Designing a minibinder against UPF0235 protein I41_22830

The starting design is an 81-residue minibinder that lays two helices against the target, UPF0235 protein I41_22830 from Pirellulales, possibly one domain of it.

Target sequence: MTPLESHPQGAVIRVKARPGARRNALAGHHDGALRVDVTAAPEKGKANDAIIVLLAKSFGIAKSSIELISSPANPQKRFLLAGVDLAAVEKRLSELL

Starting binder: QEEEEEKEKEEELQEILRIIQRIFVRIIANIINRIRRRGGGGEEAREIIRLLNRLQFRADEVIDEIMEIIEERQKEEEENQ

This is the structural model for those sequences.
């Protein structure tokens, strides 16, 4: 159910993005992935960069602490949140949704 | 030509800076995780982790500023034929 899972360096969040949306927003989750709307175009890397910015702002962590660890073209995106405590991130996510 | 070679060098510098940033993230995360594994629920451990997170934020700010300077320089060169 949760899009979050433990990782040795912190946590991983599974994301399904909707590029070209009207606004940047967390849009709930479905089937174990966080749905994310971003205004950025779907061009190589632009949507991924926008997702990183939104996640960093949402969780209050540095952008550089977030790394796309699945292939850039994979629609089931996995982002590493380095240095975070999984329980804290889970609590924060429930507050944002 | 020579202008293309200079653009490639500037792009290489930006790539190197991003690599350094990623290495720094990995180091900071590893230190934080070691503190947590040693039973880092104490006040001192939490303070050290807070300071390490702040260090990461400040490093990002500096790298972002450097990237903006490089990008502004590239844009000016393109406009100044």

All structures and effects on binding here are a computer model's estimates, not measurements. Target residues are always labelled as such; the others are the binder's.

On helix 1, Gln21 and Val25 lean on target Ser64, Arg26 forms a salt bridge with target Glu67, and Ala29 rests on target Ala82. Asn33 hydrogen-bonds to the backbone of target Pro8, and Arg36 to that of target Gly83 and Val84. On helix 2, Phe57 covers the target's Gly60–Ala62 loop, while Gln56 and Asp60 hydrogen-bond to target Ser64, in the adjoining helix. Each round modifies the best design so far, the incumbent.

1. Problem: Is p.Phe57Met with p.Asp60Phe and p.Asp64Gly a neutral change for binding? Solution: No, it is predicted to be severely detrimental. The variant cannot be placed reliably on the target. It gives up the ring covering target Gly60–Ala62, the Asp60 hydrogen bonds to target Ser64, and a faint touch on target Lys63. Glycine may also loosen helix 2, but the blame cannot be divided.

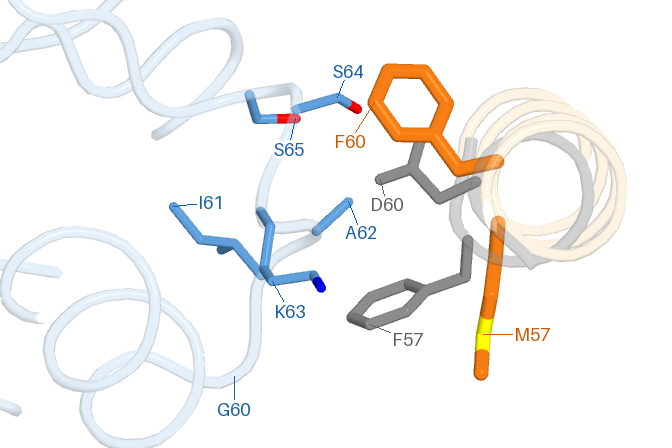
Swaps p.Phe57Met and p.Asp60Phe on the earlier pose near target Gly60–Ser65, with old side chains gray, new ones orange and target residues blue. Each close-up shows one of several predicted models, with close polar atoms joined by dashes; a bond that most other predictions lack is treated as absent in the text.

2. Problem: Judge the p.Val25Arg, p.Asn33Gly, p.Phe57Tyr variant: does binding drop? Solution: Yes, predicted binding drops steeply. No dependable binding arrangement emerges. A long, charged arginine replaces the compact valine against target Ser64, glycine removes the side chain by target Pro8, and the ring at 57 gains a hydroxyl. This round cannot separate their effects.

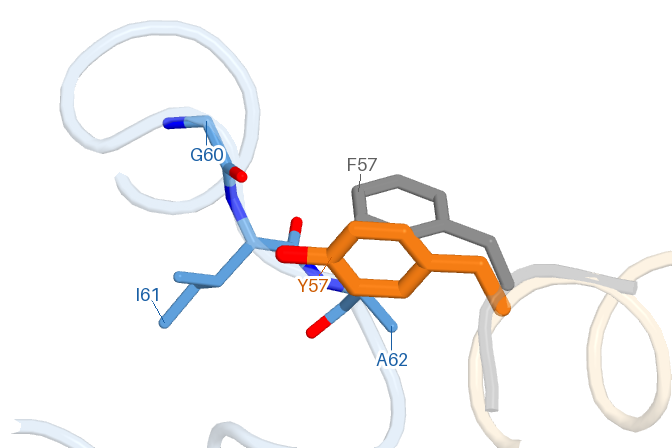
Swap p.Phe57Tyr, laid onto the earlier pose beside target Gly60–Ala62.

3. Problem: After p.Asn33Gln, does the binder hold the target more or less avidly? Solution: More avidly, the prediction suggests. This helix 1 residue trades its hydrogen bond to the target Pro8 backbone for contact with target Gln9. Glutamine's extra methylene plausibly lets it lie better along that loop. The variant becomes the incumbent.

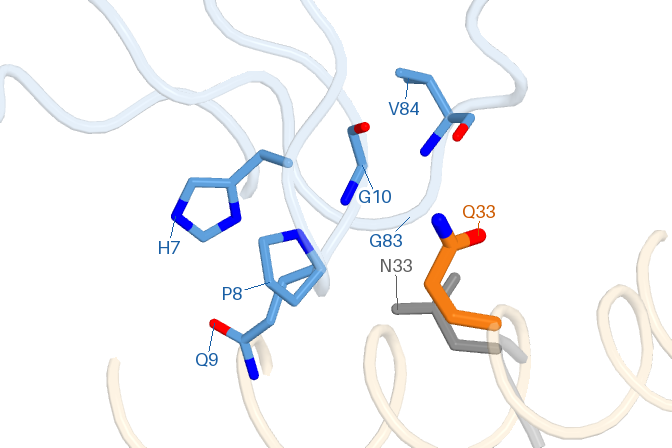
Swap p.Asn33Gln among target His7–Gly10, Gly83 and Val84.

4. Problem: Does p.Gln56Ile enhance binding? Solution: Yes, it enhances predicted binding. Glutamine's hydrogen bond to target Ser64 gives way to isoleucine nestling against target Ala62, whose methyl group probably suits a nonpolar neighbour. On the other helix, Gln33 now reaches target Gly83 and Arg37 bonds to the target Pro8 backbone, which may also help. This swap is carried forward.

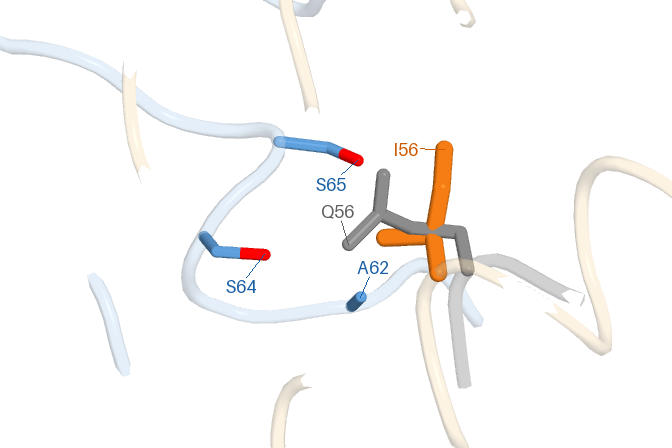
Swap p.Gln56Ile beside target Ala62, Ser64 and Ser65.

5. Problem: Is p.Gln74Glu neutral for binding? Solution: Yes, it is modelled as neutral. Neither side chain keeps contact with the target from this far along helix 2, so the added charge presumably goes unfelt. The incumbent stays.

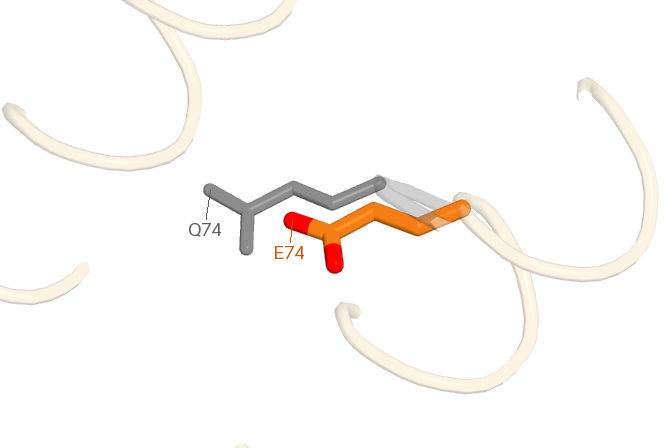
Swap p.Gln74Glu, with no target residue near enough to draw.

6. Problem: Judge p.Phe57Tyr alone: does binding drop? Solution: No, predicted binding holds steady. The ring still covers target Ile61 and Ala62, and tyrosine adds hydrogen bonds to the backbone of target Gly60–Ala62. Arg26 gains contact with target Gln9, but Asp60 loses its bond to the target Ser64 backbone. Gains and losses may cancel, and Phe57 stays.

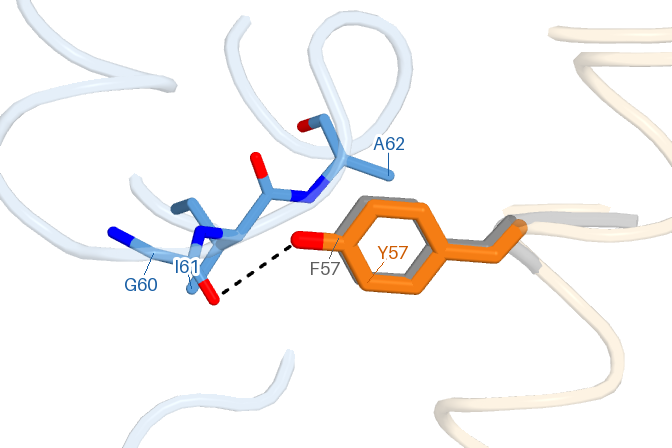
Swap p.Phe57Tyr beside target Gly60–Ala62.

7. Problem: After p.Asn30Ser, is binding more or less avid? Solution: Apparently neither; computed binding looks unchanged. Asparagine has no lasting partner here on helix 1, whereas serine hydrogen-bonds to target Gln9. Such a bond may merely replace one to water. The incumbent is retained.

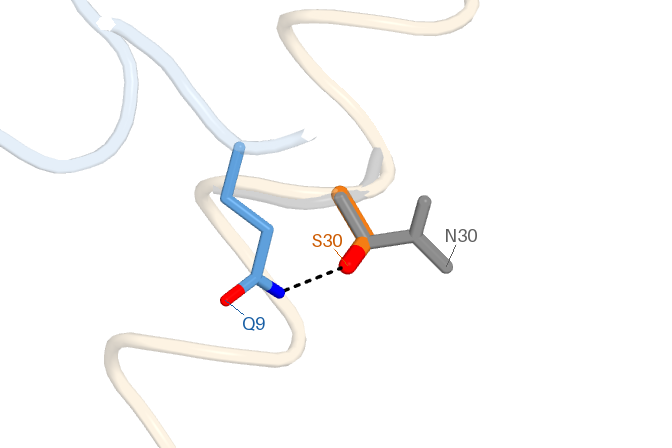
Swap p.Asn30Ser next to target Gln9.

8. Problem: Does the p.Arg22Lys, p.Ala29Val, p.Asp60Gly variant enhance binding? Solution: No, it greatly reduces predicted binding. The model finds no trustworthy placement. Lysine keeps the charge but not the shape of Arg22, which pairs with target Glu67. Valine may crowd target Ala82, and glycine has no side chain to bond to target Ser64. Any of these could be responsible, and none is kept.

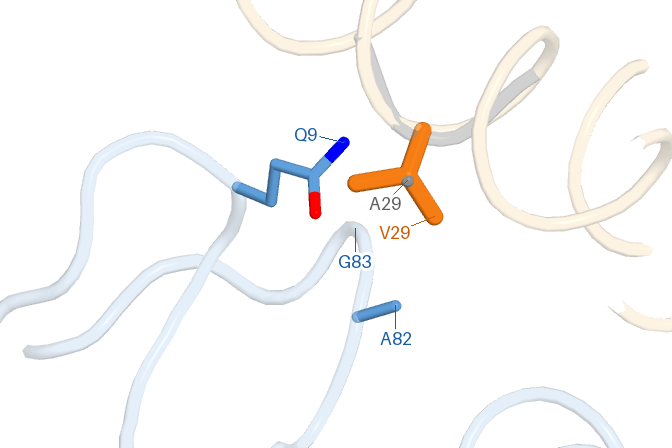
Swap p.Ala29Val, laid onto the earlier pose near target Gln9, Ala82 and Gly83.

9. Problem: Is p.Gln1Asn with p.Asn30Ser and p.Asn53Gln neutral for binding? Solution: No, it is predicted to be beneficial. Ser30 again bonds to target Gln9, the longer Gln53 on helix 2 just grazes target Gly83, and terminal residue 1 stays clear of the target. Since Ser30 alone is neutral in round 7, these contacts do not readily explain the gain. All three swaps enter the incumbent.

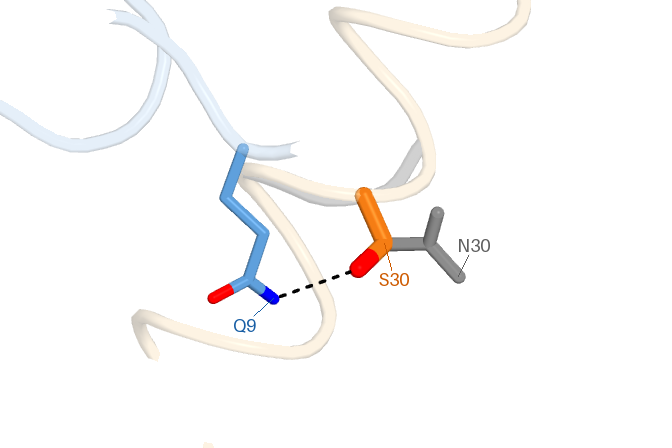
Swap p.Asn30Ser with target Gln9.

10. Problem: Judge the p.Ser30Gln, p.Ile32Leu, p.Asp60Ser variant: does binding drop? Solution: Yes, predicted binding plunges. Its position on the target becomes uncertain. The swaps lengthen the partner of target Gln9, reshape the hydrophobic side chain against target Gly83, and remove the carboxylate at target Ser64. Their separate costs are unresolved here, and the incumbent stands.

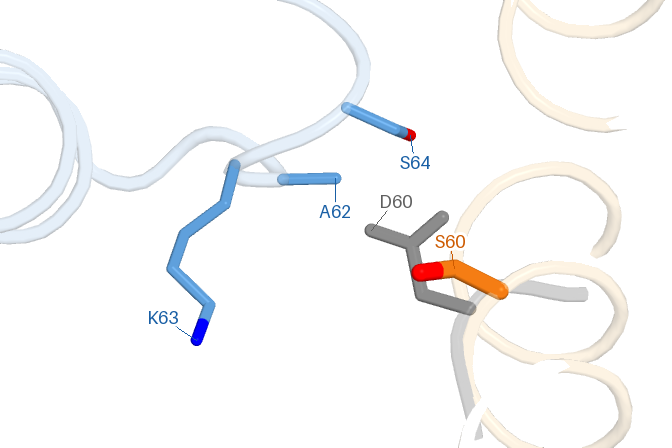
Swap p.Asp60Ser, laid onto the earlier pose beside target Ala62–Ser64.

11. Problem: After p.Ile19Asn, p.Leu51Ala and p.Phe57Tyr, is binding more or less avid? Solution: Neither, by this prediction. Positions 19 and 51 lie outside the interface. Tyr57 keeps the ring contacts and bonds to the target Ala62 backbone, while Gln33 gains target Gly10. Perhaps offsetting this, Arg36 lets go of target Val84, and Asp60 of the target Ser64 backbone. Nothing is carried forward.

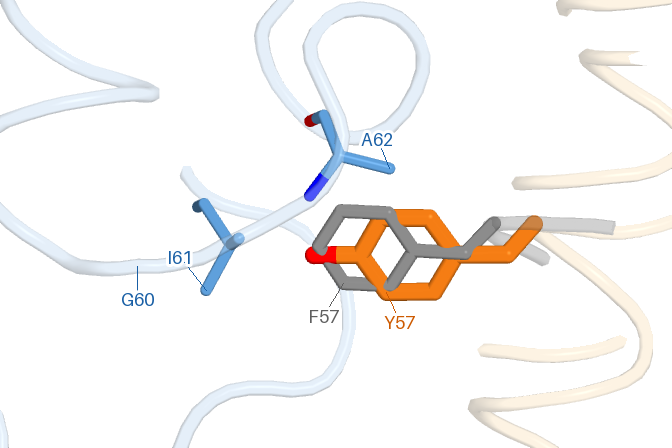
Swap p.Phe57Tyr by target Gly60, Ile61 and Ala62.

12. Problem: Does p.Arg26Gln enhance binding? Solution: No, predicted binding is essentially unaltered. Arginine bonds to target Gln9, lies against target Leu80 and pairs with target Glu67; glutamine only brushes target Gln9 and Glu67. Arg36 also loses target Val84. The contacts do not explain this tolerance, although Arg22 still offers target Glu67 a positive partner. Arg26 stays.

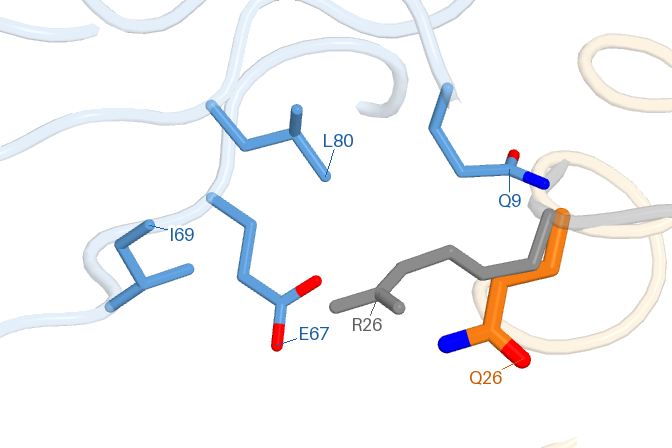
Swap p.Arg26Gln among target Gln9, Glu67, Ile69 and Leu80.

13. Problem: Is p.Gln33Tyr neutral for binding? Solution: No, it is modelled as detrimental. Glutamine spans target Gln9 and Gly83 and bonds to the target Val84 backbone, whereas tyrosine rests only on target Pro8. Ala29, Gln53 and Phe57 gain contacts, but Val25 loses target Ser65 and Arg36 stops leaning on target Val84. The rigid ring probably fits between these loops less well than a flexible amide. Gln33 stays.

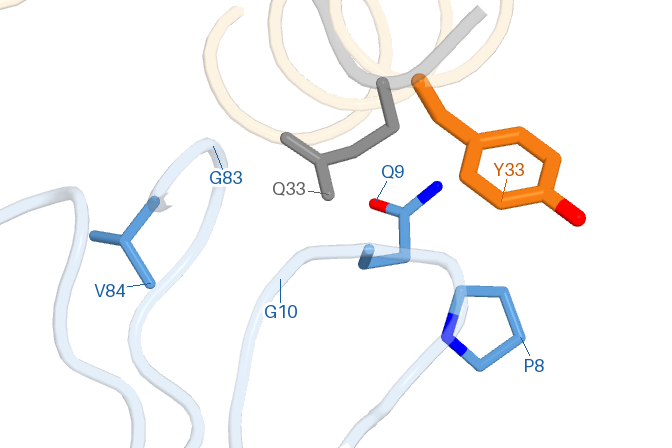
Swap p.Gln33Tyr near target Pro8–Gly10, Gly83 and Val84.

14. Problem: Judge the p.Glu3Lys, p.Ala45Gly, p.Phe57Tyr variant: does binding drop? Solution: No, computed binding holds level. The charge reversal on helix 1 and the glycine on helix 2 make no lasting target contact. Tyr57 adds its backbone bonds to target Gly60–Ala62 while Arg36 releases target Val84, again with no net benefit. The incumbent remains.

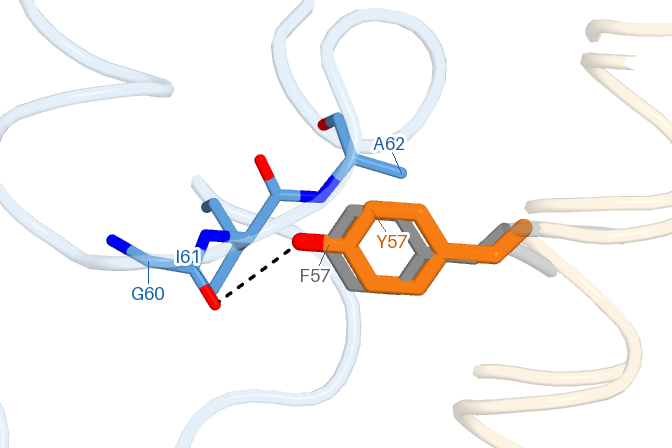
Swap p.Phe57Tyr alongside the target's Gly60–Ala62 loop.

15. Problem: After p.Asn80Gln, is binding more or less avid? Solution: Seemingly neither; the prediction is much the same. Both amides sit at the end of helix 2, clear of the target. Arg36 drops its bond to the target Val84 backbone, with no evident cost. The swap is not kept.

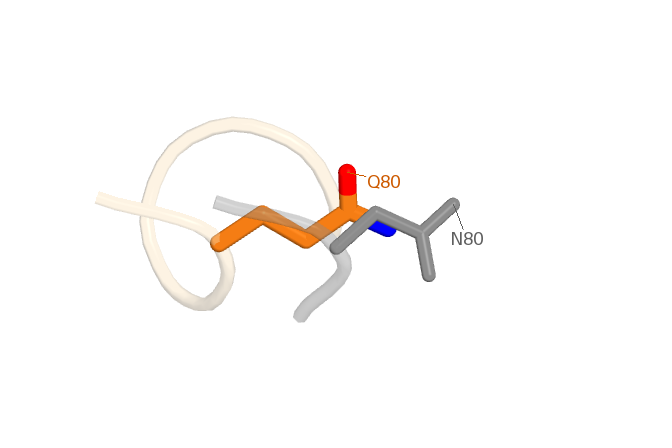
Swap p.Asn80Gln, with no target residue close enough to show.

16. Problem: Does p.Lys9Arg enhance binding? Solution: No, modelled binding is unaltered. One positive side chain replaces another early in helix 1, away from the interface. Asp60 picks up a bond to the target Lys63 backbone, but the incumbent stands.

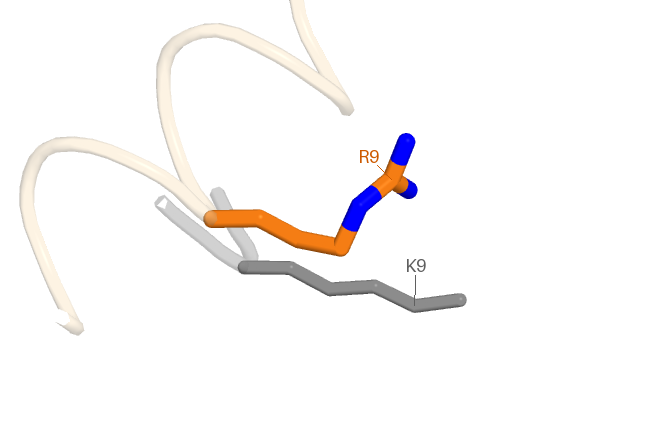
Swap p.Lys9Arg, with no target residue within drawing range.

17. Problem: Is p.Asp60Ser alone neutral for binding? Solution: No, it is predicted to be detrimental. Aspartate bonds to both the side chain and the backbone of target Ser64; serine loses the backbone bond, and a new Gln33 contact with target Gly10 does not compensate. A carboxylate probably suits the exposed backbone NH groups at the start of this target helix. The decline is milder than in round 10, suggesting that the other swaps matter there too. Asp60 stays.

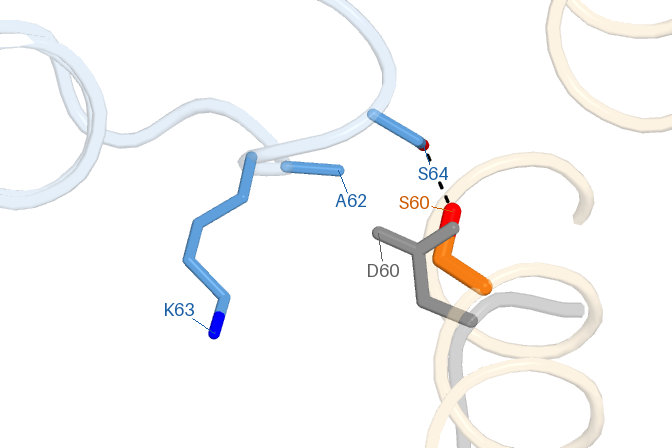
Swap p.Asp60Ser beside target Ala62, Lys63 and Ser64.

18. Problem: Judge the p.Ile16Arg, p.Phe57Tyr, p.Ile63Val variant: does binding drop? Solution: No, predicted binding holds steady. Positions 16 and 63 stay off the target. Tyr57 covers target Ile61 and Ala62 and bonds to the loop's backbone, while Arg36 loses target Val84. Tyrosine's repeated neutrality suggests that the round 2 loss stems from the swaps at 25 or 33. The incumbent stays.

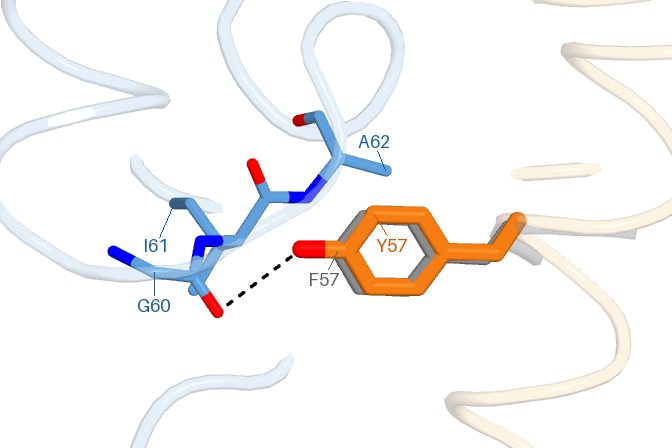
Swap p.Phe57Tyr with target Gly60–Ala62.

The best design overall comes from round 9 and carries p.Gln1Asn, p.Asn30Ser, p.Asn33Gln, p.Asn53Gln and p.Gln56Ile. It is predicted to bind far better than the start, with a confidently modelled interface.

Final binder: NEEEEEKEKEEELQEILRIIQRIFVRIIASIIQRIRRRGGGGEEAREIIRLLQRLIFRADEVIDEIMEIIEERQKEEEENQ

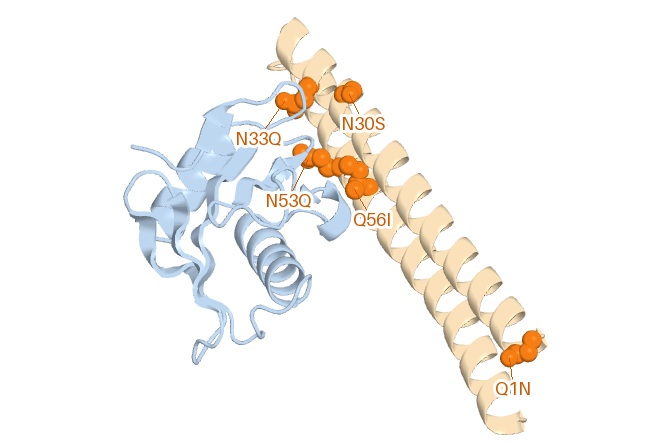
The final complex, target pale blue and binder pale orange, with side chains that differ from the start as orange spheres.

What does this target want? On helix 2, the predictions favor a nonpolar isoleucine at 56 against target Ala62, an aromatic ring at 57 over target Ile61 and Ala62, and aspartate at 60 to engage target Ser64. Phenylalanine and tyrosine serve equally at 57. On helix 1, they favor glutamine at 33, reaching between the target's Gln9 and Gly83 loops.

Gln21, Arg22, Val25, Ala29, Ile32, Arg36 and Arg37 complete the modelled interface, with positive charge facing target Glu67 and compact side chains against target Ser64 and Ala82, though none is tested alone. Ser30 and Gln53 help only as part of a group, as far as these rounds show. Position 26 tolerates glutamine, and single swaps away from the interface change little.

The predictions argue against tyrosine at 33 and against giving up Asp60: every variant lacking it fares worse. They also counsel caution in altering several contact residues at once, a feature of every large loss here.